# Mutating a nanobody against a PRC-barrel protein

Our target is a PRC-barrel domain containing protein from Sphingomonadaceae.

Here is its sequence: MAEPSRPGERLIASDRVEDTAVHNRDGEKLGHVERLLIDRASGQVEYAVLAFGGILGIGHRHFPLPWQALHYDRAQGAYVVDLTREQIEGAPSYEDEEPRYDLPYAQQLHAYYGLAYM

And here is our starting nanobody, numbered sequentially along the chain: QVQLQESGGGLVQAGGSLRLSCAASGSIFSIVLMGWYRQAPGKEREQVAGIFSDGSTNYADSVKGRFTISRDNDTVYLQMNSLKPEDTAVYYCAAFVRERDRPYAVSGYWGQGTQVTVSS

Modelled complex:
């Protein structure tokens, strides 16, 4: 009798996604995932909020990123985004007060990253 | 407030070329990114090309090698060569601008669009 396969291979706890490093395509560590924003109706992750650890010479800033922009790289143990430092520095971000994720903000965010990810 | 004015659209035969221009004006502190989107009838709007303040560029796979984006100050250009009927769409300019009083805030501005029609 075969042992049942562990369901955790298809599933990951959100707190394990949080604190996972985020690298750019050049292997530079940009920061880590701070939190996930989940659509209440669908249960799908809409955004990952990246936290930059001050390496950019900027205070603590948070960068909401469409979830589809991240892909996990097993070799690095990290998420990879196909963006340069300059492209992220120009993106919508916030310091302390999280913005409302209303339609105008979501449109701005997706439009920015759409051009950045082409 | 920033205004974008597109120009250069029109009717062209397949294999031809067009050059789109988009001039940004108004209260401009710092343009981070300018680019072009397009929307064909019955289709979703798609990204075409973008150019960042450091000069780096990105292109949709469908236009690589045929289209070239360039920028001169607050004006962005899209040179479209080897045009195909599939390139027929309304082309929109977009600009993402950093605000003077909120240096980490970025505002997005859009033009009204210019029609490009490629006949076979």
């Amino acid at each position: 009798m075969a042992e049942p396969s562990r369901p955790g291979e298809r599933l990951i706890a959100s707190d394990r996604v949080e604190d996972t490093a985020v690298h750019n395509r050049d292997g530079e560590k940009l920061g880590h995932v701070e939190r996930l924003l989940i659509d209440r109706a669908s249960g799908q992750v809409e955004y990952a909020v990246l936290a930059f650890g001050g390496i950019l010479g900027i205070g603590h800033r948070h960068f909401p990123l469409p979830w589809q922009a991240l892909h996990y790289d097993r070799a690095q143990g990290a998420y990879v985004v196909d963006l340069t430092r300059e492209q992220i520095e120009g993106a919508p971000s916030y310091e302390d007060e999280e913005p409302r994720y209303d339609l105008p903000y979501a449109q701005q965010l997706h439009a920015y990253y759409g051009l950045a990810y082409m | 407030q920033v205004q974008l004015q597109e120009s250069g659209g029109g009717l062209v035969q397949a294999g031809g070329s067009l050059r789109l221009s988009c001039a940004a004006s108004g209260s401009i502190f710092s343009i981070v990114l300018m680019g072009w989107y397009r929307q064909a009838p019955g289709k979703e709007r798609e990204q075409v090309a973008g150019i960042f303040s450091d000069g780096s560029t990105n292109y949709a796979d469908s236009v690589k090698g045929r289209f070239t984006i360039s920028r001169d100050n607050d004006t962005v250009y899209l040179q479209m060569n080897s045009l195909k009927p599939e390139d027929t769409a309304v082309y929109y300019c977009a600009a993402f601008v950093r605000e003077r009083d909120r240096p980490y805030a970025v505002s997005g501005y859009w033009g009204q669009g210019t029609q490009v029609t490629v006949s076979s």

The effect of each mutation is inferred from predicted structures, so structures and outcomes alike are computed, not measured.

## Trial 1: Phe52Ser + Tyr59His

We begin in the binder's CDR2, where modelling Phe52Ser + Tyr59His suggests much poorer binding. Phe52 rests against target Gln87, Tyr112 and Ala116, while Tyr59 only grazes target Met118. With both replaced, the binder cannot be placed reliably. Losing the phenyl ring is the likelier cause, but this pair cannot settle that.

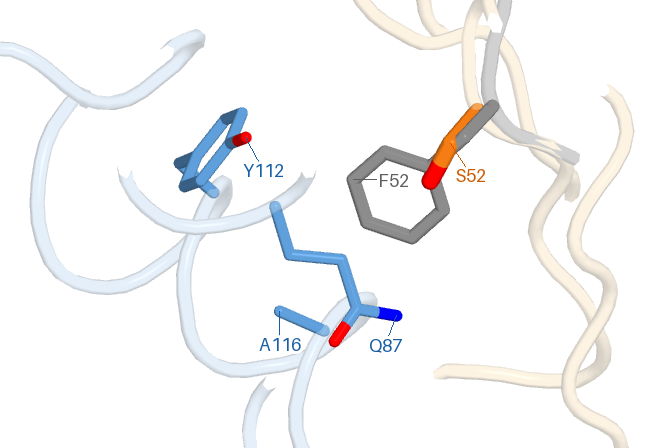
Phe52Ser overlaid on the earlier pose, with the old side chain gray, the new one orange, and target Gln87, Tyr112 and Ala116 blue. Dashes in these pictures mark polar contacts in a single prediction; the text goes by what most predictions agree on, which may be fewer bonds.

## Trial 2: Asn58Tyr

If we make Asn58Tyr, also in CDR2, we predict far weaker binding. Asn58 hydrogen-bonds to the backbone of target Leu115 and Ala116 and touches Met118 in the same loop. Tyrosine gives no dependable pose, perhaps because its long ring cannot fit where a short amide does.

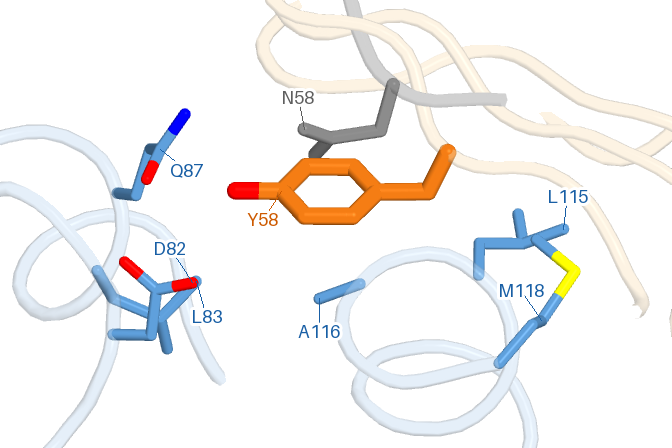
Asn58Tyr beside target Leu115, Ala116 and Met118.

## Trial 3: Val106Tyr

Relative to the incumbent, our best design so far, Val106Tyr in CDR3 is predicted to strongly disfavor complex formation. Val106 makes a backbone hydrogen bond to target Gln108. Tyrosine has the same backbone atoms, yet no convincing complex emerges, so we might infer that its side chain is too bulky.

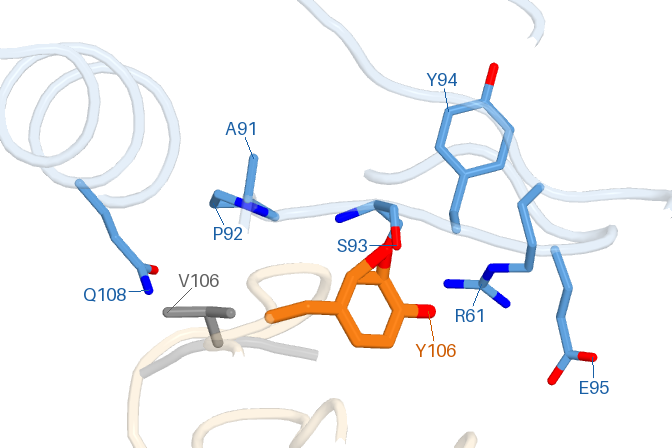
Val106Tyr among target Arg61, Pro92, Ser93 and Gln108.

## Trial 4: Phe96Leu

The Phe96Leu variant shows sharply reduced predicted binding. Phe96, in CDR3, lies against Ala111 and Tyr112 on a target helix, and with leucine the binder's placement becomes uncertain. Leucine is still hydrophobic, so this spot seems to need the breadth of a flat ring too.

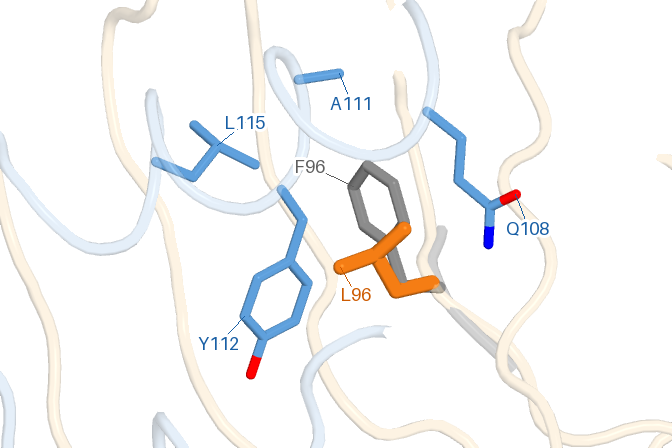
Phe96Leu overlaid on the earlier pose, with target Gln108, Ala111, Tyr112 and Leu115.

## Trial 5: Phe52Arg + Asp54Glu

According to the prediction, Phe52Arg + Asp54Glu binds far worse than the incumbent. In CDR2, Phe52 covers target Gln87, Tyr112 and Ala116, and Asp54 sits against the like-charged target Glu86. The variant has no trustworthy pose. Burying arginine's charge could be costly, though this trial alone cannot apportion the blame.

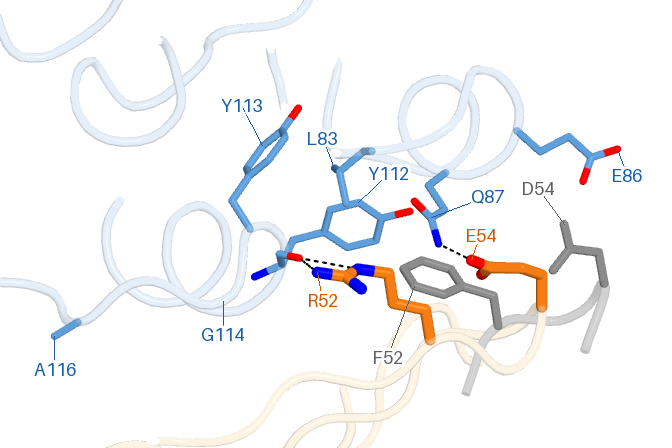
Phe52Arg + Asp54Glu near target Glu86, Gln87, Tyr112 and Ala116.

## Trial 6: Leu33Tyr

Set Leu33Tyr against the incumbent, and the computed result is far worse. Leu33, in CDR1, nestles against target Tyr112 and Leu115. Tyrosine leaves the binder without a clear docking position, plausibly because a larger, stiffer side chain crowds this hydrophobic patch.

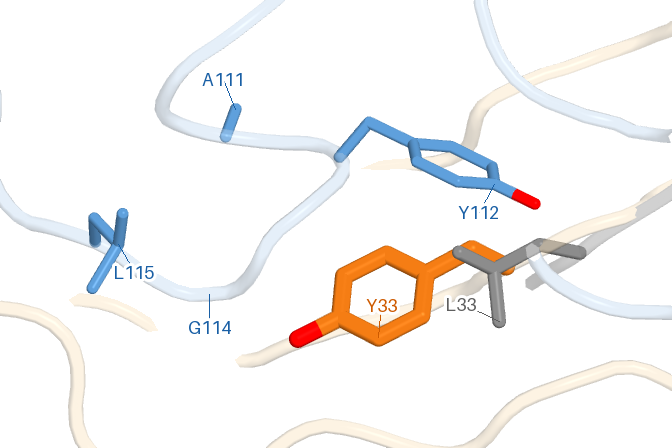
Leu33Tyr with target Ala111, Tyr112, Gly114 and Leu115.

## Trial 7: Asp54Glu

Modelling Asp54Glu alone suggests better binding, and it becomes our incumbent. Both acids touch target Glu86, and both put a negative charge near it, so the contacts don't explain the gain. Glutamate's extra methylene may let the charge settle more comfortably. Looking back, Phe52Arg is now the likely culprit in trial 5.

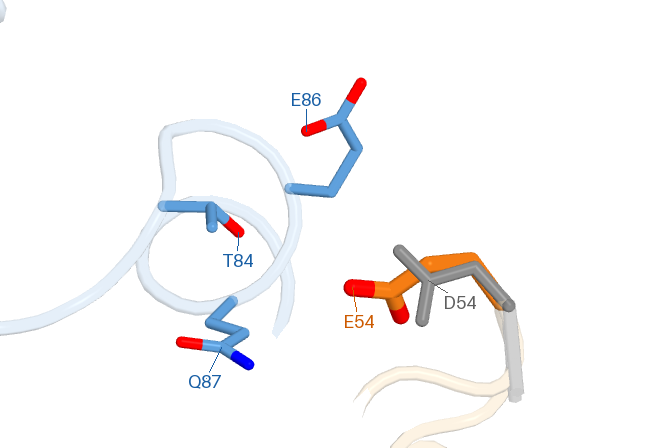
Asp54Glu beside target Thr84, Glu86 and Gln87.

## Trial 8: Leu33Gln

If we add Leu33Gln, the binder is expected to bind less strongly. Glutamine keeps leucine's contact with target Tyr112 and adds a hydrogen bond to its backbone, while binder Glu54 gains one to target Gln87. Why don't those help? An amide must shed water to enter a hydrophobic patch, and the new bonds may not repay that cost.

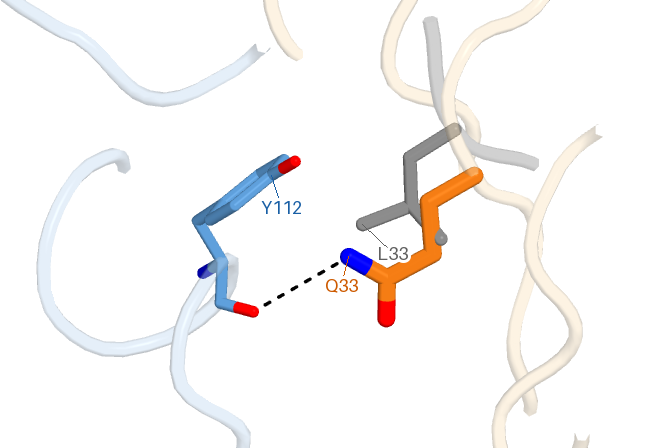
Leu33Gln against target Tyr112.

## Trial 9: Ser107Tyr

Relative to the incumbent, Ser107Tyr in CDR3 is predicted to favor complex formation, so we carry it forward. Either side chain only brushes target Gln108. The differences lie elsewhere: binder Glu54 gains a hydrogen bond to target Gln87 and escapes the charge of Glu86, while binder Val106 loses contact with target Pro92. The benefit may therefore be indirect.

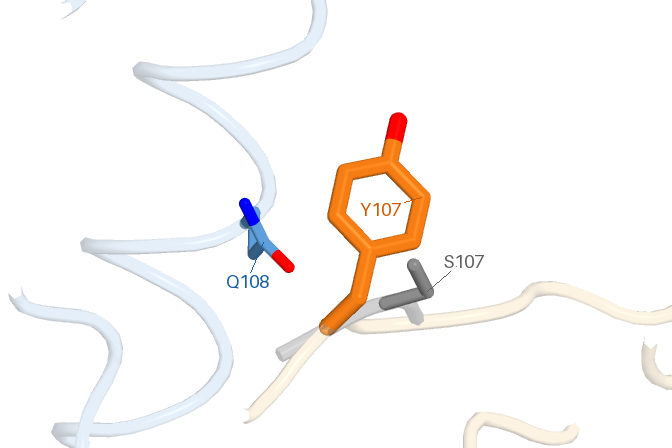
Ser107Tyr near target Gln108.

## Trial 10: Leu33Asn + Gly108Asp

The Leu33Asn + Gly108Asp variant shows greatly reduced predicted binding. Asn33 still touches target Tyr112 and adds a hydrogen bond to its backbone. In CDR3, Asp108 hydrogen-bonds to target Gln108, which glycine engaged through its backbone. But the pose shifts, and binder Glu54 loses its bond to target Gln87. Either mutation could be responsible.

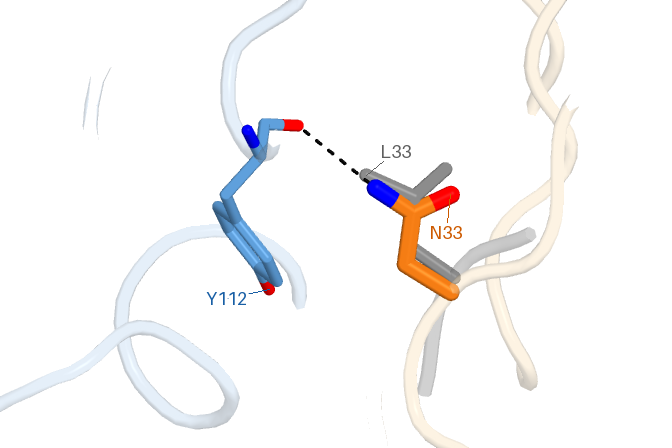
Leu33Asn beside target Tyr112.

## Trial 11: Arg98Ser

According to the prediction, Arg98Ser binds far worse than the incumbent. Arg98 reaches from CDR3 to hydrogen-bond with the backbone of target Glu89, in a helix. Serine is presumably too short to span that gap, and no reliable complex is found.

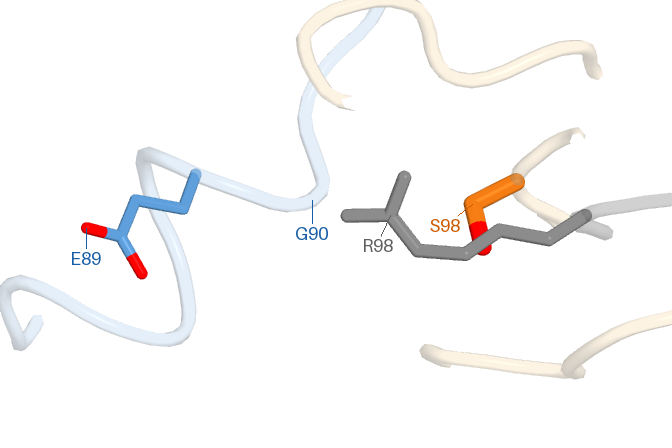
Arg98Ser overlaid on the earlier pose, with target Glu89 and Gly90.

## Trial 12: Val32Ile + Val106Thr

Compare Val32Ile + Val106Thr with the incumbent, and the computed result is better, so we keep both. In CDR1, Ile32 leans on target Gly90 and Tyr112, as valine did. Thr106 preserves valine's contact with target Gly90 and adds a hydrogen bond to its backbone. Threonine offers valine's shape with a hydroxyl, an appealing explanation, although this trial doesn't separate the two mutations.

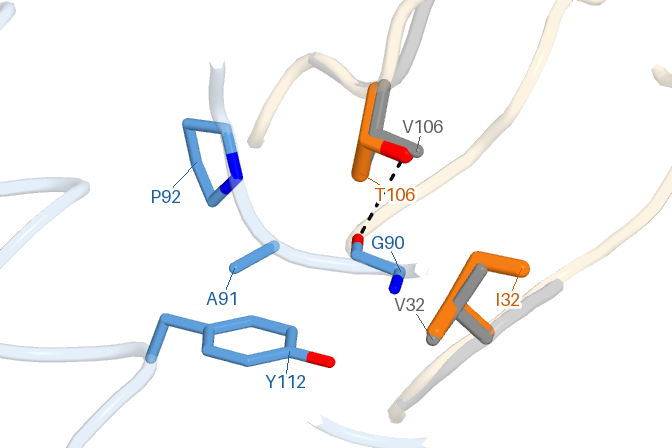
Val32Ile + Val106Thr with target Gly90, Ala91, Pro92 and Tyr112.

## Trial 13: Phe96Trp

Modelling Phe96Trp suggests poorer binding. Phe96 now sits on target Gln108, Ala111 and Tyr112. Tryptophan extends to target Pro92 and Leu115 and hydrogen-bonds to the backbone of Gln108. Meanwhile, the binder's framework residues Glu44 and Arg45 let go of target Tyr117. The bigger ring seems to buy local contacts at the expense of distant ones.

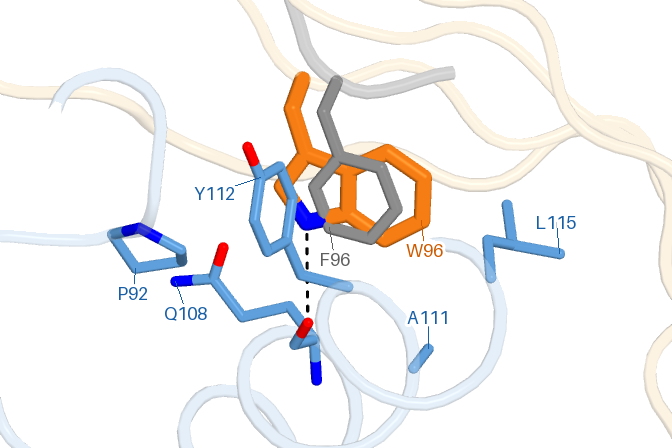
Phe96Trp among target Pro92, Gln108, Ala111, Tyr112 and Leu115.

## Trial 14: Arg98Lys

If we make Arg98Lys, we predict weaker binding. Lysine keeps the positive charge, but loses the hydrogen bond to the backbone of target Glu89 and finds no lasting partner. Taken with the serine result, this suggests that arginine's reach and guanidinium group matter beyond charge alone.

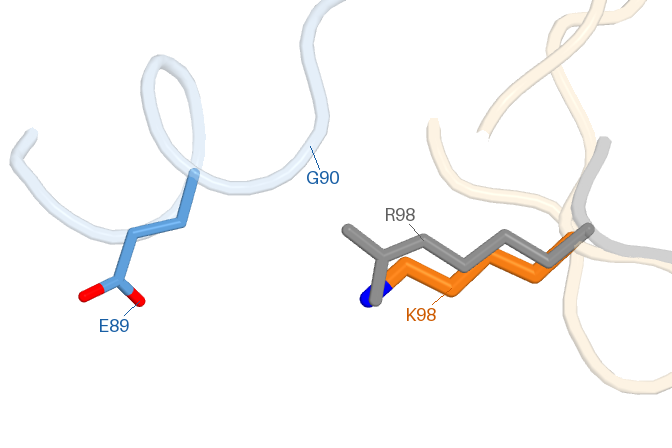
Arg98Lys near target Glu89 and Gly90.

## Trial 15: Gly108Ala

Relative to the incumbent, Gly108Ala is predicted to strongly disfavor complex formation. Alanine keeps the backbone hydrogen bond to target Gln108 and also presses against that residue, while binder Tyr104 gains contacts with target Arg61 and Ser93. However, binder Arg45 loses its backbone bond with target Tyr117, and Thr106 stops resting on target Gly90. One methyl group may be enough to disturb how CDR3 sits.

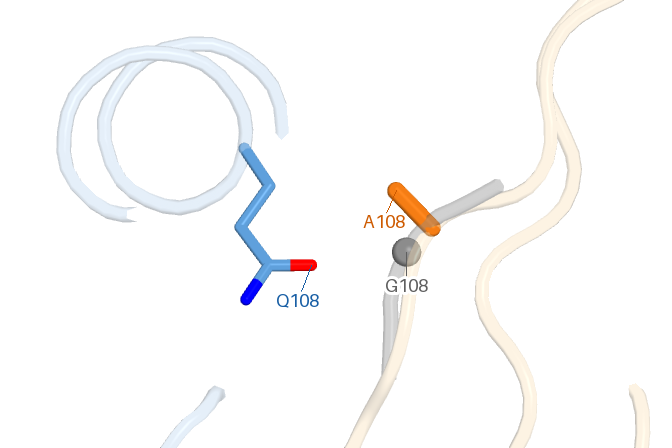
Binder Gly108Ala beside target Gln108.

## Trial 16: Arg102Glu + Tyr107Thr

The Arg102Glu + Tyr107Thr variant shows reduced predicted binding. In CDR3, position 102 has no stable target contact either way, and position 107 still just skims target Gln108. Yet binder Ile32 loses target Tyr112, and binder Glu44 and Arg45 lose target Tyr117. The effect looks indirect, and we cannot assign it to either mutation.

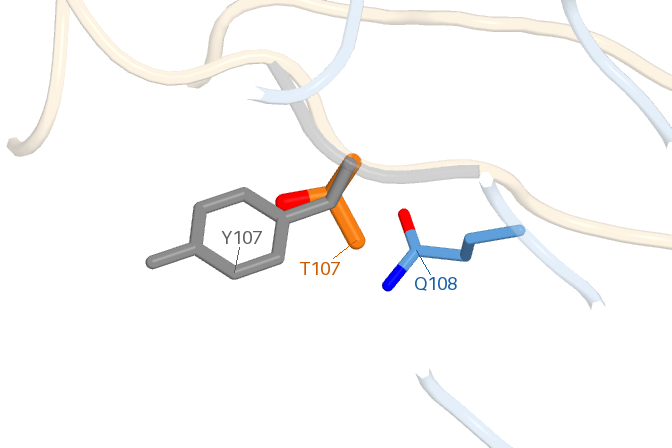
Tyr107Thr near target Gln108.

## Trial 17: Ser30Arg + Pro103Ser

According to the prediction, Ser30Arg + Pro103Ser binds worse than the incumbent. Neither position, in CDR1 and CDR3 respectively, holds a target contact before or after, though binder Thr106 loses its packing against target Gly90. Removing proline might loosen CDR3, but the contacts leave the cause open.

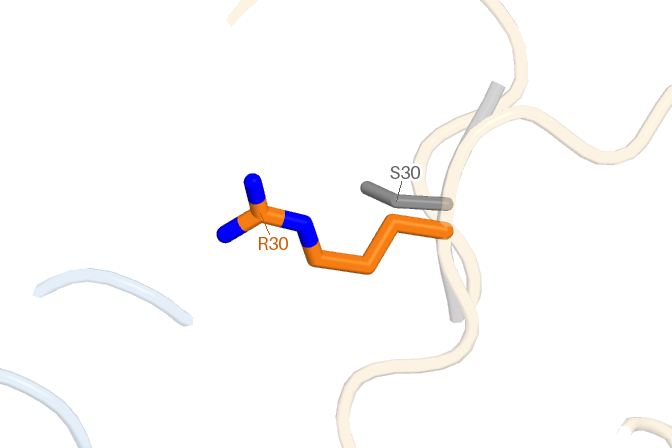
Ser30Arg, with no target residue close enough to draw.

## Trial 18: Phe52Met

Put Phe52Met beside the incumbent, and the computed result is far worse. Phe52 lies across target Gln87 and Tyr112, and with methionine the pose is no longer well defined. A flexible hydrophobic chain apparently cannot stand in for the ring, which also fits the variants carrying serine and arginine.

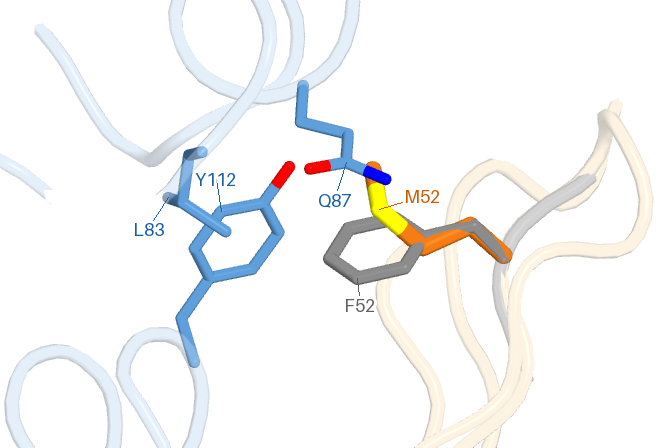
Phe52Met overlaid on the earlier pose, with target Leu83, Gln87 and Tyr112.

## Trial 19: Thr106Val

Modelling Thr106Val suggests much poorer binding. Valine gives up the hydrogen bond to target Gly90 and rests on Pro92 instead. The pose shifts, so the binder gains contacts with target Leu115 and Met118, while its Glu44 and Arg45 release the target's Ala116–Tyr117 stretch. Because Ile32 stays, this reversal isolates threonine and points to its hydroxyl as an anchor.

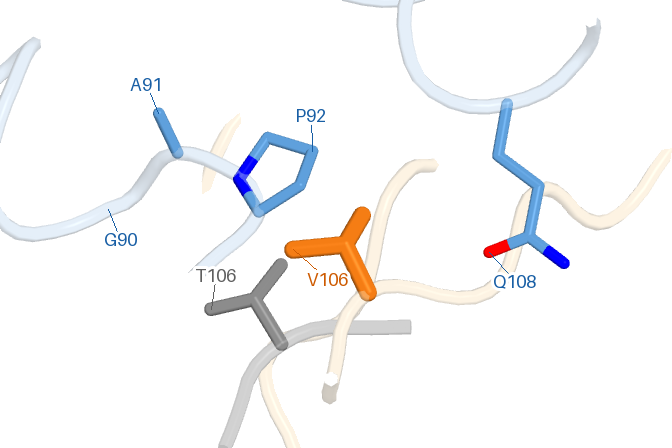
Thr106Val with target Gly90, Ala91, Pro92 and Gln108.

## What this target wants from a binder

Our best design comes from trial 12 and carries Val32Ile + Asp54Glu + Val106Thr + Ser107Tyr. Its predicted binding is far better than that of the starting design, with moderate confidence in the interface.

Here is its sequence: QVQLQESGGGLVQAGGSLRLSCAASGSIFSIILMGWYRQAPGKEREQVAGIFSEGSTNYADSVKGRFTISRDNDTVYLQMNSLKPEDTAVYYCAAFVRERDRPYATYGYWGQGTQVTVSS

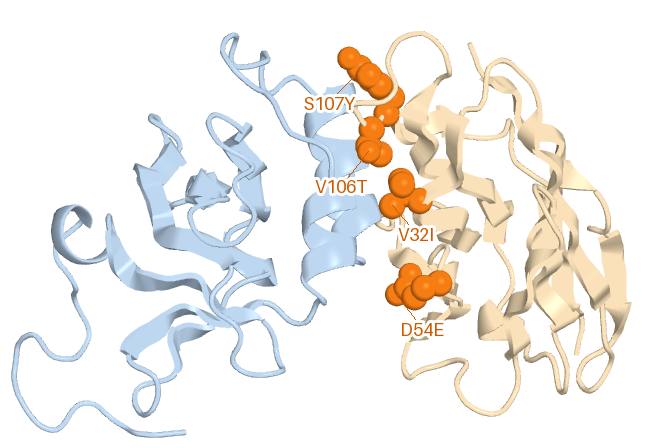
The whole final complex, with the target pale blue, the binder pale orange and the mutated side chains as orange spheres.

So what do the predictions favor? First, they favor a closely sized hydrophobic surface around target Ala111 and Tyr112. That means phenylalanine at binder positions 52 and 96 and leucine at 33, with Ile32, Tyr37 and Trp110 alongside.

Second, they favor well-placed hydrogen bonds: binder Arg98 and Thr106 to the backbone of target Glu89 and Gly90, binder Glu54 to target Gln87, and the backbone of binder Gly108 to target Gln108. They also prefer Tyr107 in the binder, for less obvious reasons, and Asn58 over tyrosine, although its initial contacts are absent from the final interface.

Finally, they argue against removing either phenyl ring, putting a polar residue at binder position 33, shortening Arg98, or adding bulk at 96, 106 or 108. And keep an eye on the whole interface: several variants gain new contacts, lose the framework's hold on target Tyr117, and are predicted to bind less well.